Designing a minibinder against a DUF192 protein

The target is a DUF192 domain-containing protein from Rhodospirillales.

Target sequence: MLKRIFLGLTLISLISGTSMPPVLAQSSSGVRFERSSLAIQTASKSHKFSIEIASTERQQQHGLMFRRRMAADAGMLFIYPVPQVITMWMKNTYIPLDMLFIGPDGTIVSIVQRAIPGSLETISSTEPAIAVLEVNGGTVSRLKIKRGDRINYPAFQGTR

Starting binder: SEEERRLIKELKRLGKEIIRLIKEVKKKGLPKLSEEDKAEVKAEMKKAKVLAKLAISGKLKMGPAADEEFYRATRDQFKRILKALRKLLAQ

Modelled complex:
Amino acid sequence: MLKRIFLGLTLISLISGTSMPPVLAQSSSGVRFERSSLAIQTASKSHKFSIEIASTERQQQHGLMFRRRMAADAGMLFIYPVPQVITMWMKNTYIPLDMLFIGPDGTIVSIVQRAIPGSLETISSTEPAIAVLEVNGGTVSRLKIKRGDRINYPAFQGTR
Amino acid sequence: SEEERRLIKELKRLGKEIIRLIKEVKKKGLPKLSEEDKAEVKAEMKKAKVLAKLAISGKLKMGPAADEEFYRATRDQFKRILKALRKLLAQ
């Protein structure tokens, strides 16, 4: 059965790797990200991730664009000043991503799995969120991450 | 900027139509679909409804980049959503 009946009409144009990847160093060197770590707290385990922080408009606009690979325990945390329905896309993004939308208390409020590289389709949180954690596609399935799991990171501790 | 304004108005119109067709799909039901497929369609309609409401209220923004390309891509996405909803209603 086609599990994506609703979206099946739109997927063909979304995986057009026709854009050549840019020269690696030049694309990444224009925007810099602070590094940190966080933990994803599932029902049974805590999973540590090495993250880059996208807190400015310029950083968030760039995101993980042009990256050819990312370590299995790496990710990018997009942080916003106020809770809102957050929109994302996969423009100029060459690797598949899972997106974890995080509420003000650090709870994962919605999840998008295996976002399609290069897709210009708008992706949104289904509930207000204050952050998005982007990790490699397949991470949610591999670690059995679910809505309601918590992100342990200092920015979410101040709202308690 | 003027093209962005035109696209924003079109997105509001398309968003209202998306909401209307979602209501029609819910009233009709999807008797020919498996329970798994019904659940997937319901999840996709929930996502579409969120985007449509953002467009109607004028709050549809890509955080750092609310440029013409974003609005054009979203319009094309809304047209695809509408086509899918009409296909469901034609079954």
């Amino acid at each position: 059965m086609l599990k994506r009946i609703f979206l099946g009409l739109t997927l063909i144009s979304l995986i057009s790797g026709t854009s050549m990847p840019p020269v690696l160093a030049q694309s990444s060197s224009g925007v810099r990200f602070e590094r940190s770590s966080l933990a994803i707290q599932t029902a049974s385990k805590s999973h540590k991730f090495s993250i880059e922080i996208a807190s400015t408009e310029r950083q968030q606009q760039h995101g993980l664009m042009f990256r050819r690979r990312m370590a299995a325990d790496a990710g990018m945390l997009f942080i916003y000043p106020v809770p809102q329905v957050i929109t994302m896309w996969m423009k100029n993004t060459y690797i598949p991503l899972d997106m974890l939308f995080i509420g003000p208390d650090g709870t994962i409020v919605s999840i998008v799995q295996r976002a399609i590289p290069g897709s210009l389709e708008t992706i949104s949180s289904t509930e207000p969120a204050i952050a998005v954690l982007e990790v490699n596609g397949g991470t949610v399935s591999r670690l059995k991450i679910k809505r309601g799991d918590r992100i342990n990171y200092p920015a979410f501790q101040g709202t308690r | 900027s003027e093209e962005e304004r035109r696209l924003i108005k079109e997105l509001k119109r398309l968003g209202k139509e998306i909401i209307r067709l979602i209501k029609e799909v819910k009233k009709k039901g999807l008797p020919k679909l498996s329970e798994e497929d019904k659940a997937e369609v319901k999840a996709e309609m929930k996502k579409a409804k969120v985007l449509a409401k953002l467009a109607i209220s004028g709050k549809l923004k890509m955080g750092p980049a609310a440029d013409e390309e974003f609005y054009r891509a979203t319009r094309d996405q809304f047209k695809r959503i509408l086509k899918a909803l009409r296909k469901l209603l034609a079954q």

All structures and outcomes here are computed predictions of the interface, with no experiment behind them.

1. Q: What does swapping E to L at position 69, in the binder's third helix, do? A: The design ranks lower, and the swap is dropped. E69 lies against the target's K91 and forms a salt bridge with it. Leucine has no charge to offer that lysine, which may be why the variant cannot be placed reliably.

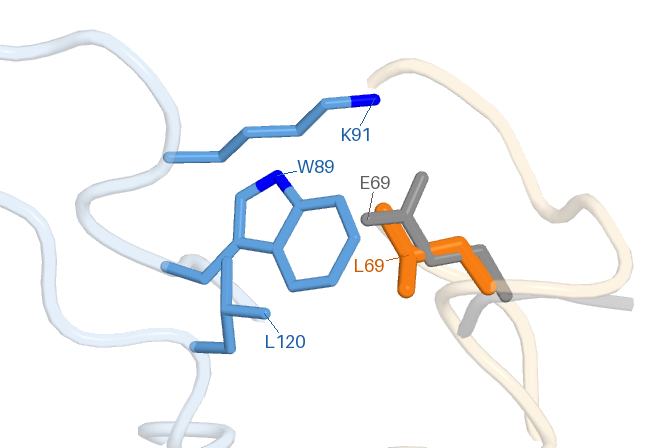
E to L at position 69 near the target's W89, K91 and L120, with the old side chain gray, the new one orange and target residues blue. The close-ups each come from a single predicted structure, whose polar contacts are dashed; the description keeps to bonds found in a majority of the models.

2. Q: What about M to V at position 62, in the loop between the second and third helices? A: Computed binding goes up, making this the best design so far. Methionine touches the target's T87, M88 and W89, and valine keeps M88 and W89. Elsewhere, the binder's A73 gains the target's L120, while its R80 leaves the target's T10. A compact hydrophobic side chain may let the binder settle more comfortably.

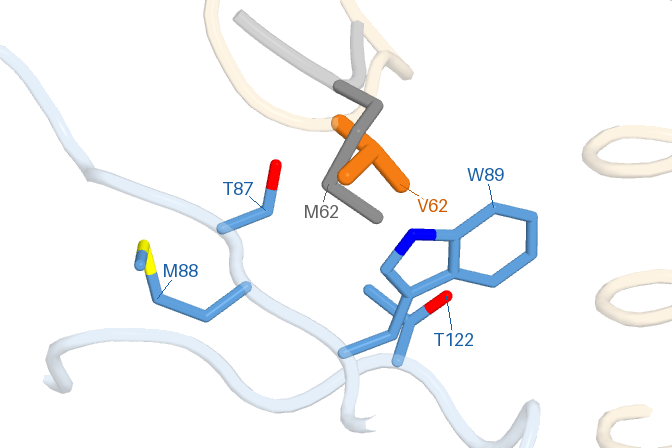
M to V at position 62, with the target's T87, M88, W89 and T122.

3. Q: How do L to I at position 51 and R to K at position 80 fare together? A: They bring a large predicted loss and are discarded. L51, in the second helix, rests on the target's T122, and R80, in the third, forms a salt bridge with the target's E121. Both swaps keep the chemistry but alter the shape. The variant's position is uncertain, and neither swap can be singled out.

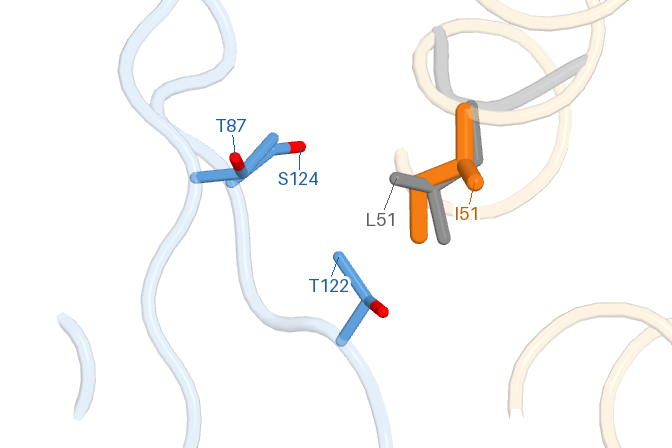
L to I at position 51, overlaid on the earlier pose, with the target's T87, T122 and S124.

4. Q: Does V to I at position 50, in the second helix, matter? A: The ranking is essentially unchanged, so valine stays. It only grazes the target's V85 and S124 to T126. The longer isoleucine sits against T126, with no clear benefit here.

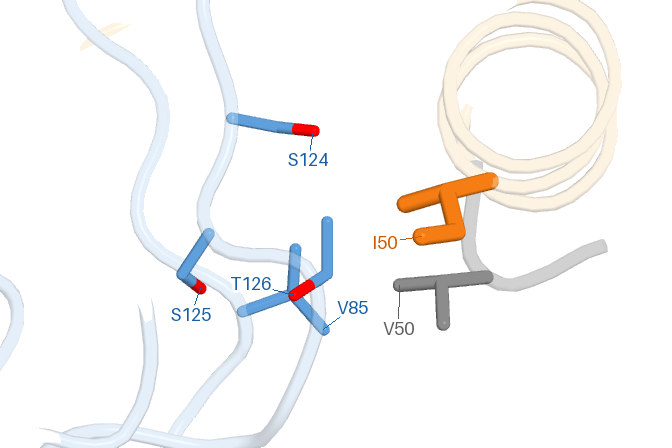
V to I at position 50, with the target's V85, S124, S125 and T126.

5. Q: What follows from G to K at position 63 and P to S at position 64, both in the loop? A: The result is superior by the score, and both are kept. K63 retains glycine's backbone hydrogen bond to the target's T87 and adds contact with Q60, Q61, M88 and W89. Proline lay against the target's E57 and Q61, whereas serine hydrogen-bonds to Q60. Polar groups plausibly suit these glutamines, but the binder also shifts, so the credit belongs to the pair.

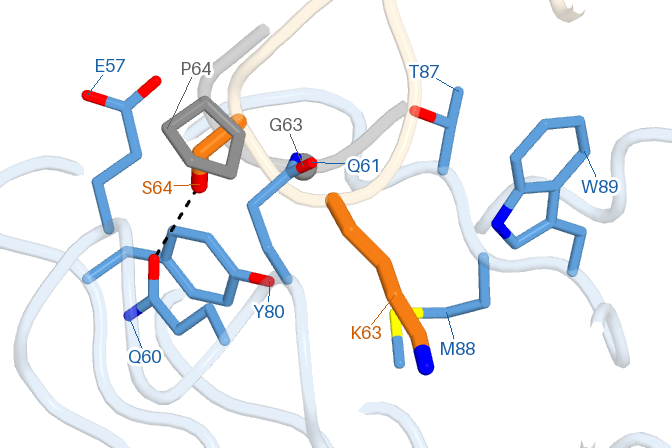
G to K at position 63 and P to S at position 64, with target residues including Q60, Q61, T87, M88 and W89.

6. Q: And V to I at position 50 with T to S at position 74? A: This is a predicted gain, and both swaps carry forward. I50 again meets the target's T126. Position 74, in the third helix, only brushes the target's T122 either way. The binder moves, and its F70 loses T122. The isoleucine made little difference on an earlier design, but serine is never tested alone, so the source of the gain stays open.

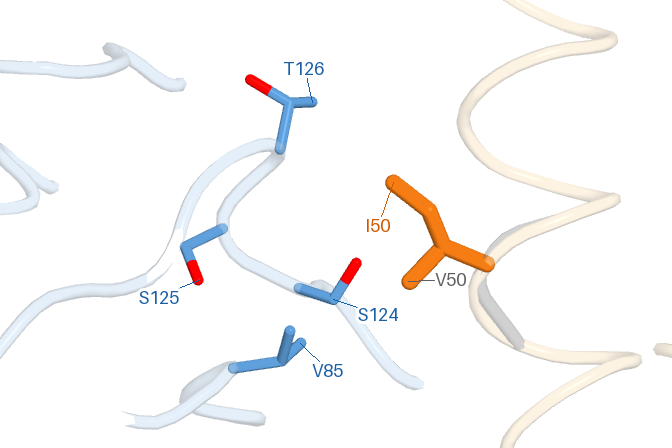
V to I at position 50, with the old binder overlaid on the new pose, near the target's V85 and S124 to T126.

7. Q: What does R to K at position 80 do alone? A: Computed binding goes down sharply, so arginine stays. R80 both lies against the target's E121 and forms a salt bridge with it, while lysine keeps only the bridge. Charge alone seems insufficient, and arginine's broad, flat tip may hold the glutamate more securely.

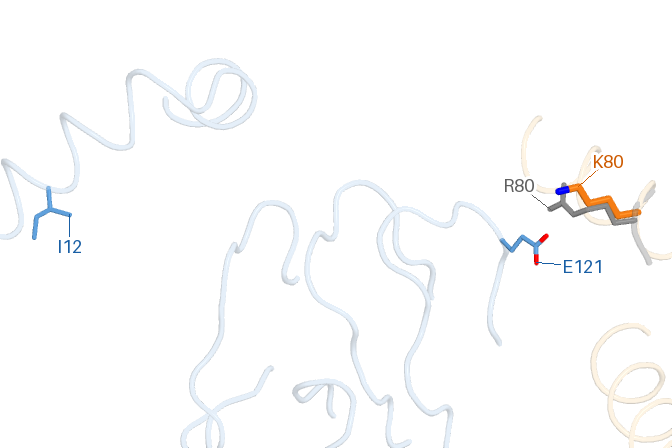
R to K at position 80, with the target's I12 and E121.

8. Q: What if R to K at position 80 comes with L to A at position 82? A: The variant ranks far lower and is set aside. K80 gives up the target's E121 and touches I12 instead. Position 82, also in the third helix, has no lasting target contact either way. Given round 7, the lysine is the likely cause.

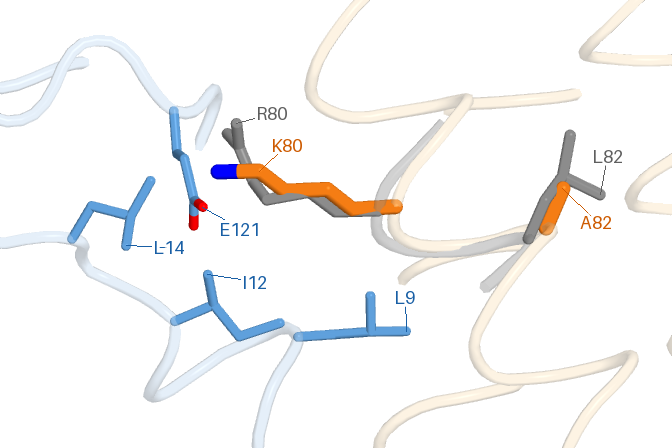
R to K at position 80 and L to A at position 82, with the target's L9, I12, L14 and E121.

9. Q: How does A to K at position 90, near the end of the third helix, turn out? A: It is inferior by the score and is not kept. Neither side chain engages the target, and the binder's F70 even regains the target's T122. The contacts do not explain this loss.

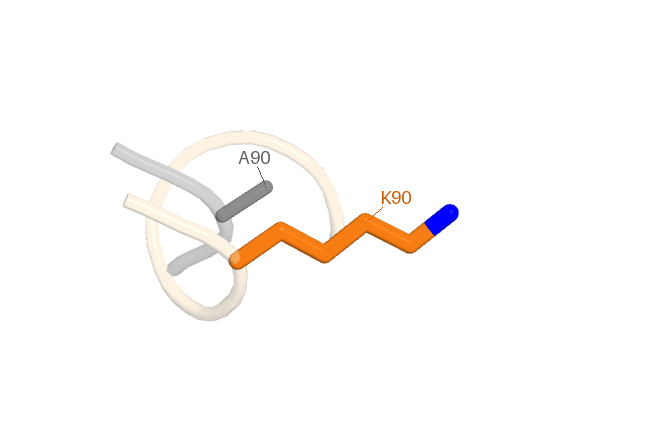
A to K at position 90, with no target residue near enough to draw.

10. Q: What comes of E to Q at position 44 and V to S at position 62? A: The predicted loss is large, and both are dropped. E44, in the second helix, has no consistent target contact at this stage, while V62 sits against the target's M88 and W89. A small polar serine probably suits those hydrophobic neighbours poorly, though the variant has no dependable placement and neither swap is isolated.

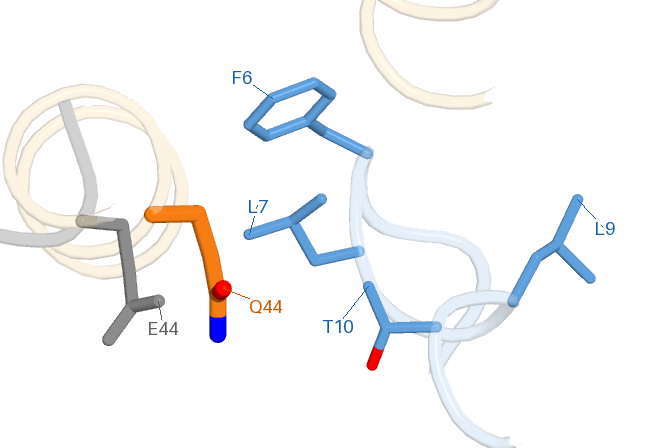
E to Q at position 44, with the target's F6, L7, L9 and T10.

11. Q: What about I to R at position 8, A to S at position 65 and L to A at position 82? A: The trio ranks higher and becomes the best design so far. Position 8, in the first helix, and position 82 stay clear of the target. In the loop, alanine's contact with the target's Q61 becomes a serine hydrogen bond. The binder's K63 loses the target's W89 but gains hydrogen bonds to the backbone of Q60 and Q61. This polar network may explain the gain, although no swap can claim it alone.

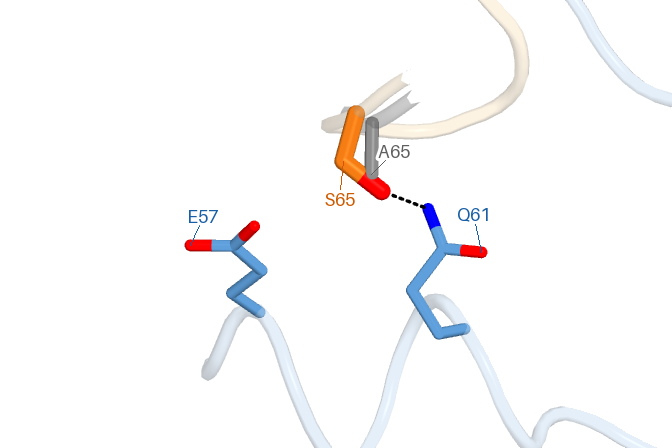
A to S at position 65, with the target's E57 and Q61.

12. Q: How do R to K at position 80, K to A at position 83 and A to W at position 84 fare? A: Computed binding goes down steeply, and none is kept. In this third-helix stretch, K80 only skims the target's E121, and position 83 remains out of contact. Alanine at 84 grazed the target's F6, but tryptophan finds no stable partner. The binder's E44 loses the target's L7, and K63 loses its bonds to the Q60 and Q61 backbone. The missing salt bridge is a plausible contributor.

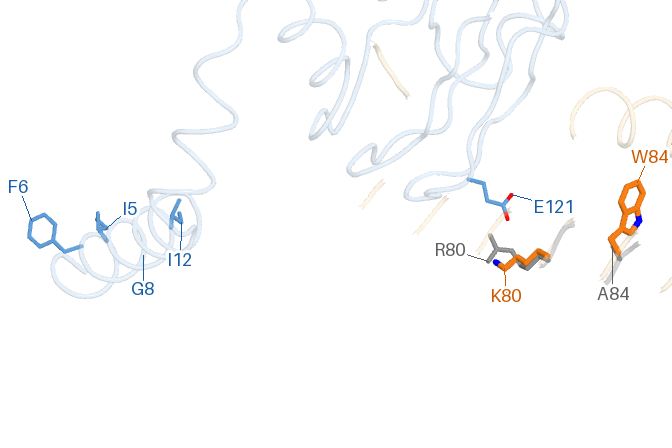
R to K at position 80 and A to W at position 84, with target residues including F6, I12 and E121.

13. Q: What happens with L to I at position 33 and D to N at position 37? A: The design is far inferior by the score and is dropped. Position 33, in the loop before the second helix, stays off the target. Position 37, in that helix, trades a faint touch on the target's K3 for one on L2. The binder's K63 again loses its bonds to the target's Q60 and Q61 backbone, suggesting an indirect effect.

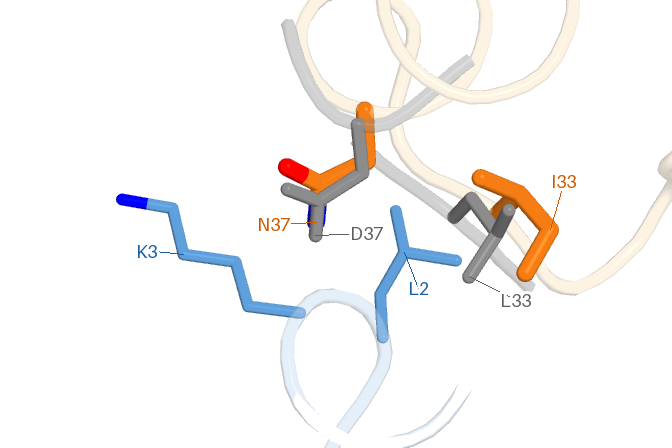
D to N at position 37 and L to I at position 33, with the target's L2 and K3.

14. Q: And L to Y at position 33 with E to W at position 44? A: This ranks much lower, so neither stays. L33 has no regular target contact, while E44 rests against the target's L7. The bulky rings might disturb the fold or the fit, but the predicted arrangement is too uncertain to tell.

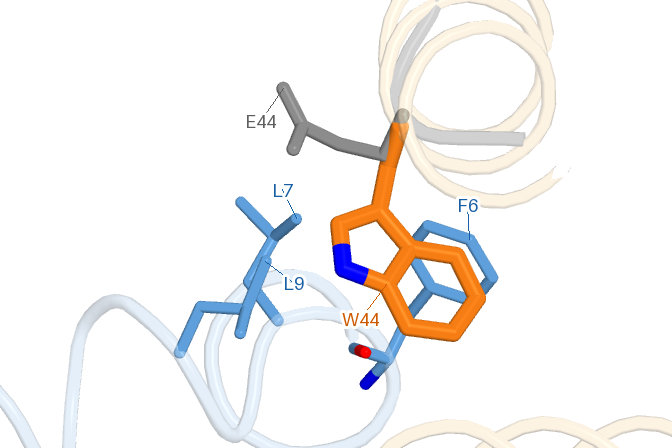
E to W at position 44, overlaid on the earlier pose, with the target's F6, L7 and L9.

15. Q: What do K to E at position 9 and L to I at position 33 do? A: They give a large predicted loss and are discarded. Neither K9, in the first helix, nor L33 holds on to the target, yet the variant cannot be placed with confidence. The contacts offer no explanation.

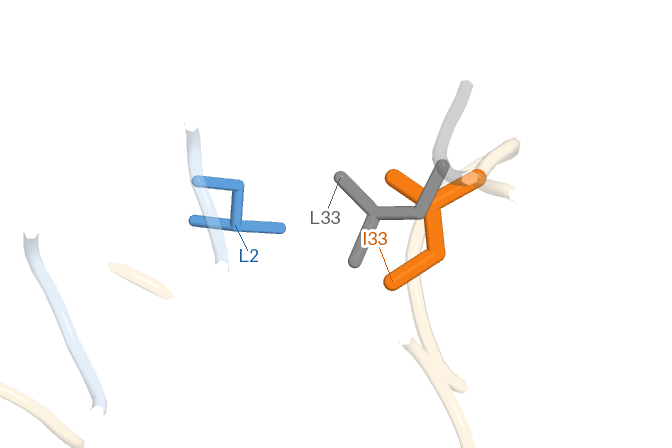
L to I at position 33, with the target's L2.

16. Q: Does R to K at position 20, in the first helix, matter? A: Computed binding stays about level, and arginine remains. Both residues are positive and neither engages the target. The binder's E44 loses the target's L7, which suggests that contact counts for little.

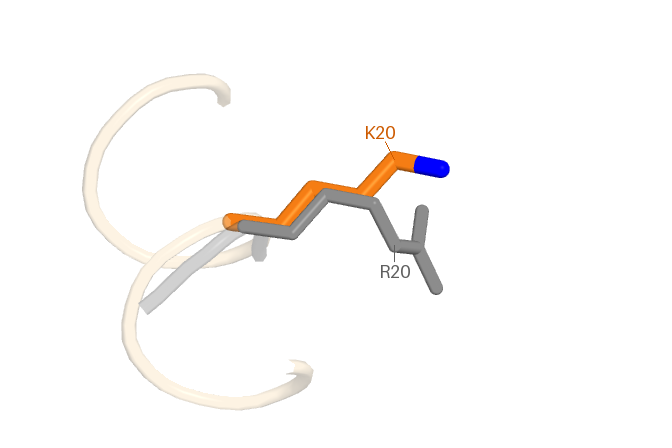
R to K at position 20, with no target residue near enough to draw.

17. Q: What about K to E at position 9, A to K at position 39 and R to K at position 80? A: The variant ranks far lower and is not kept. Position 9 and position 39, in the second helix, remain off the interface. K80 loses the salt bridge to the target's E121 and just brushes L11. The binder's K63 regains the target's W89 but loses its bonds to the Q60 and Q61 backbone. This fits the earlier results with lysine at 80, though the other swaps may contribute.

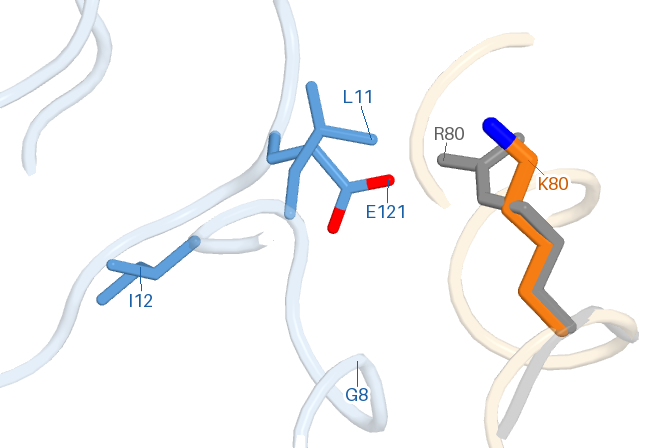
R to K at position 80, with the target's G8, L11, I12 and E121.

18. Q: How do E to W at position 44 and I to Q at position 50 turn out? A: Computed binding goes down a long way, and both are dropped. E44 lay against the target's L7 and I50 against its T126. Added bulk at one site or lost hydrophobic character at the other could be responsible, but no trustworthy placement emerges to decide between them.

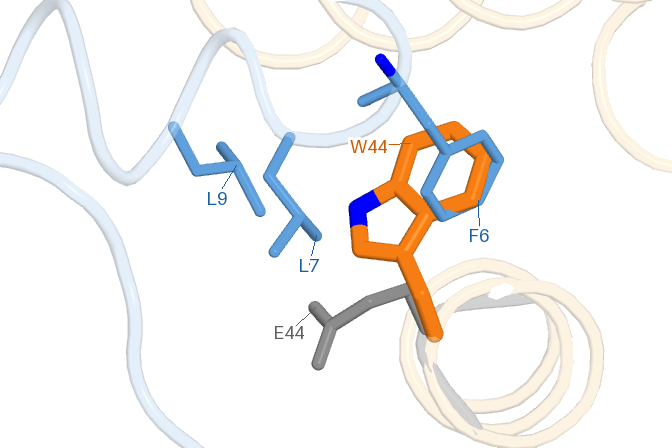
E to W at position 44, overlaid on the earlier pose, with the target's F6, L7 and L9.

The overall best is the design from round 11, which also carries the swaps from rounds 2, 5 and 6. It ranks far higher than the start, and its interface is predicted with confidence.

Final binder: SEEERRLRKELKRLGKEIIRLIKEVKKKGLPKLSEEDKAEVKAEMKKAKILAKLAISGKLKVKSSADEEFYRASRDQFKRIAKALRKLLAQ

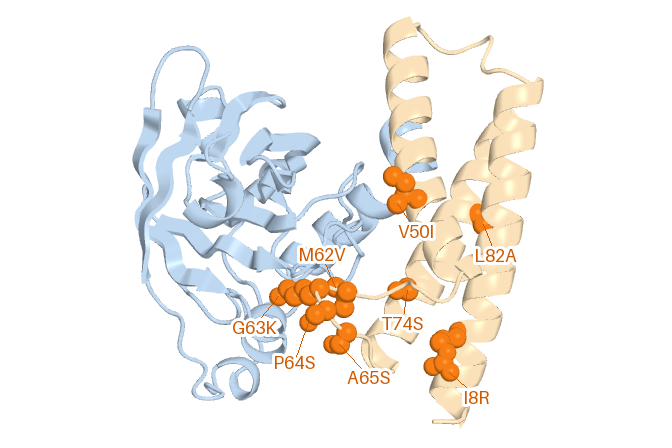
The final complex, with the target pale blue, the binder pale orange and side chains that differ from the start as orange spheres.

What does this target want? The predictions favor a binder loop that combines hydrogen bonds with a compact hydrophobic anchor. K61 and K63 bond through their backbones to the target's T87, and V62 covers its M88 and W89. Polar residues at 63 to 65, here lysine and serines, engage the target's Q60 and Q61.

In the third helix, the predictions favor glutamate at 69 for the target's K91 and arginine at 80 for its E121, with Q77 hydrogen-bonding to the backbone of T122. Nonpolar side chains complete the modelled interface: the binder's I50, L51, F70, A73 and L88 meet the target's T126, T122, W89, L120 and F6, respectively.

The clearest swaps to avoid are lysine at 80, despite its matching charge, and leucine at 69. Serine at 62, glutamine at 50, isoleucine at 51, tryptophan at 44 and replacements for L33 also look unfavorable, though each is seen only alongside other swaps. Even positions off the interface need care, as the predicted loss with lysine at 90 shows.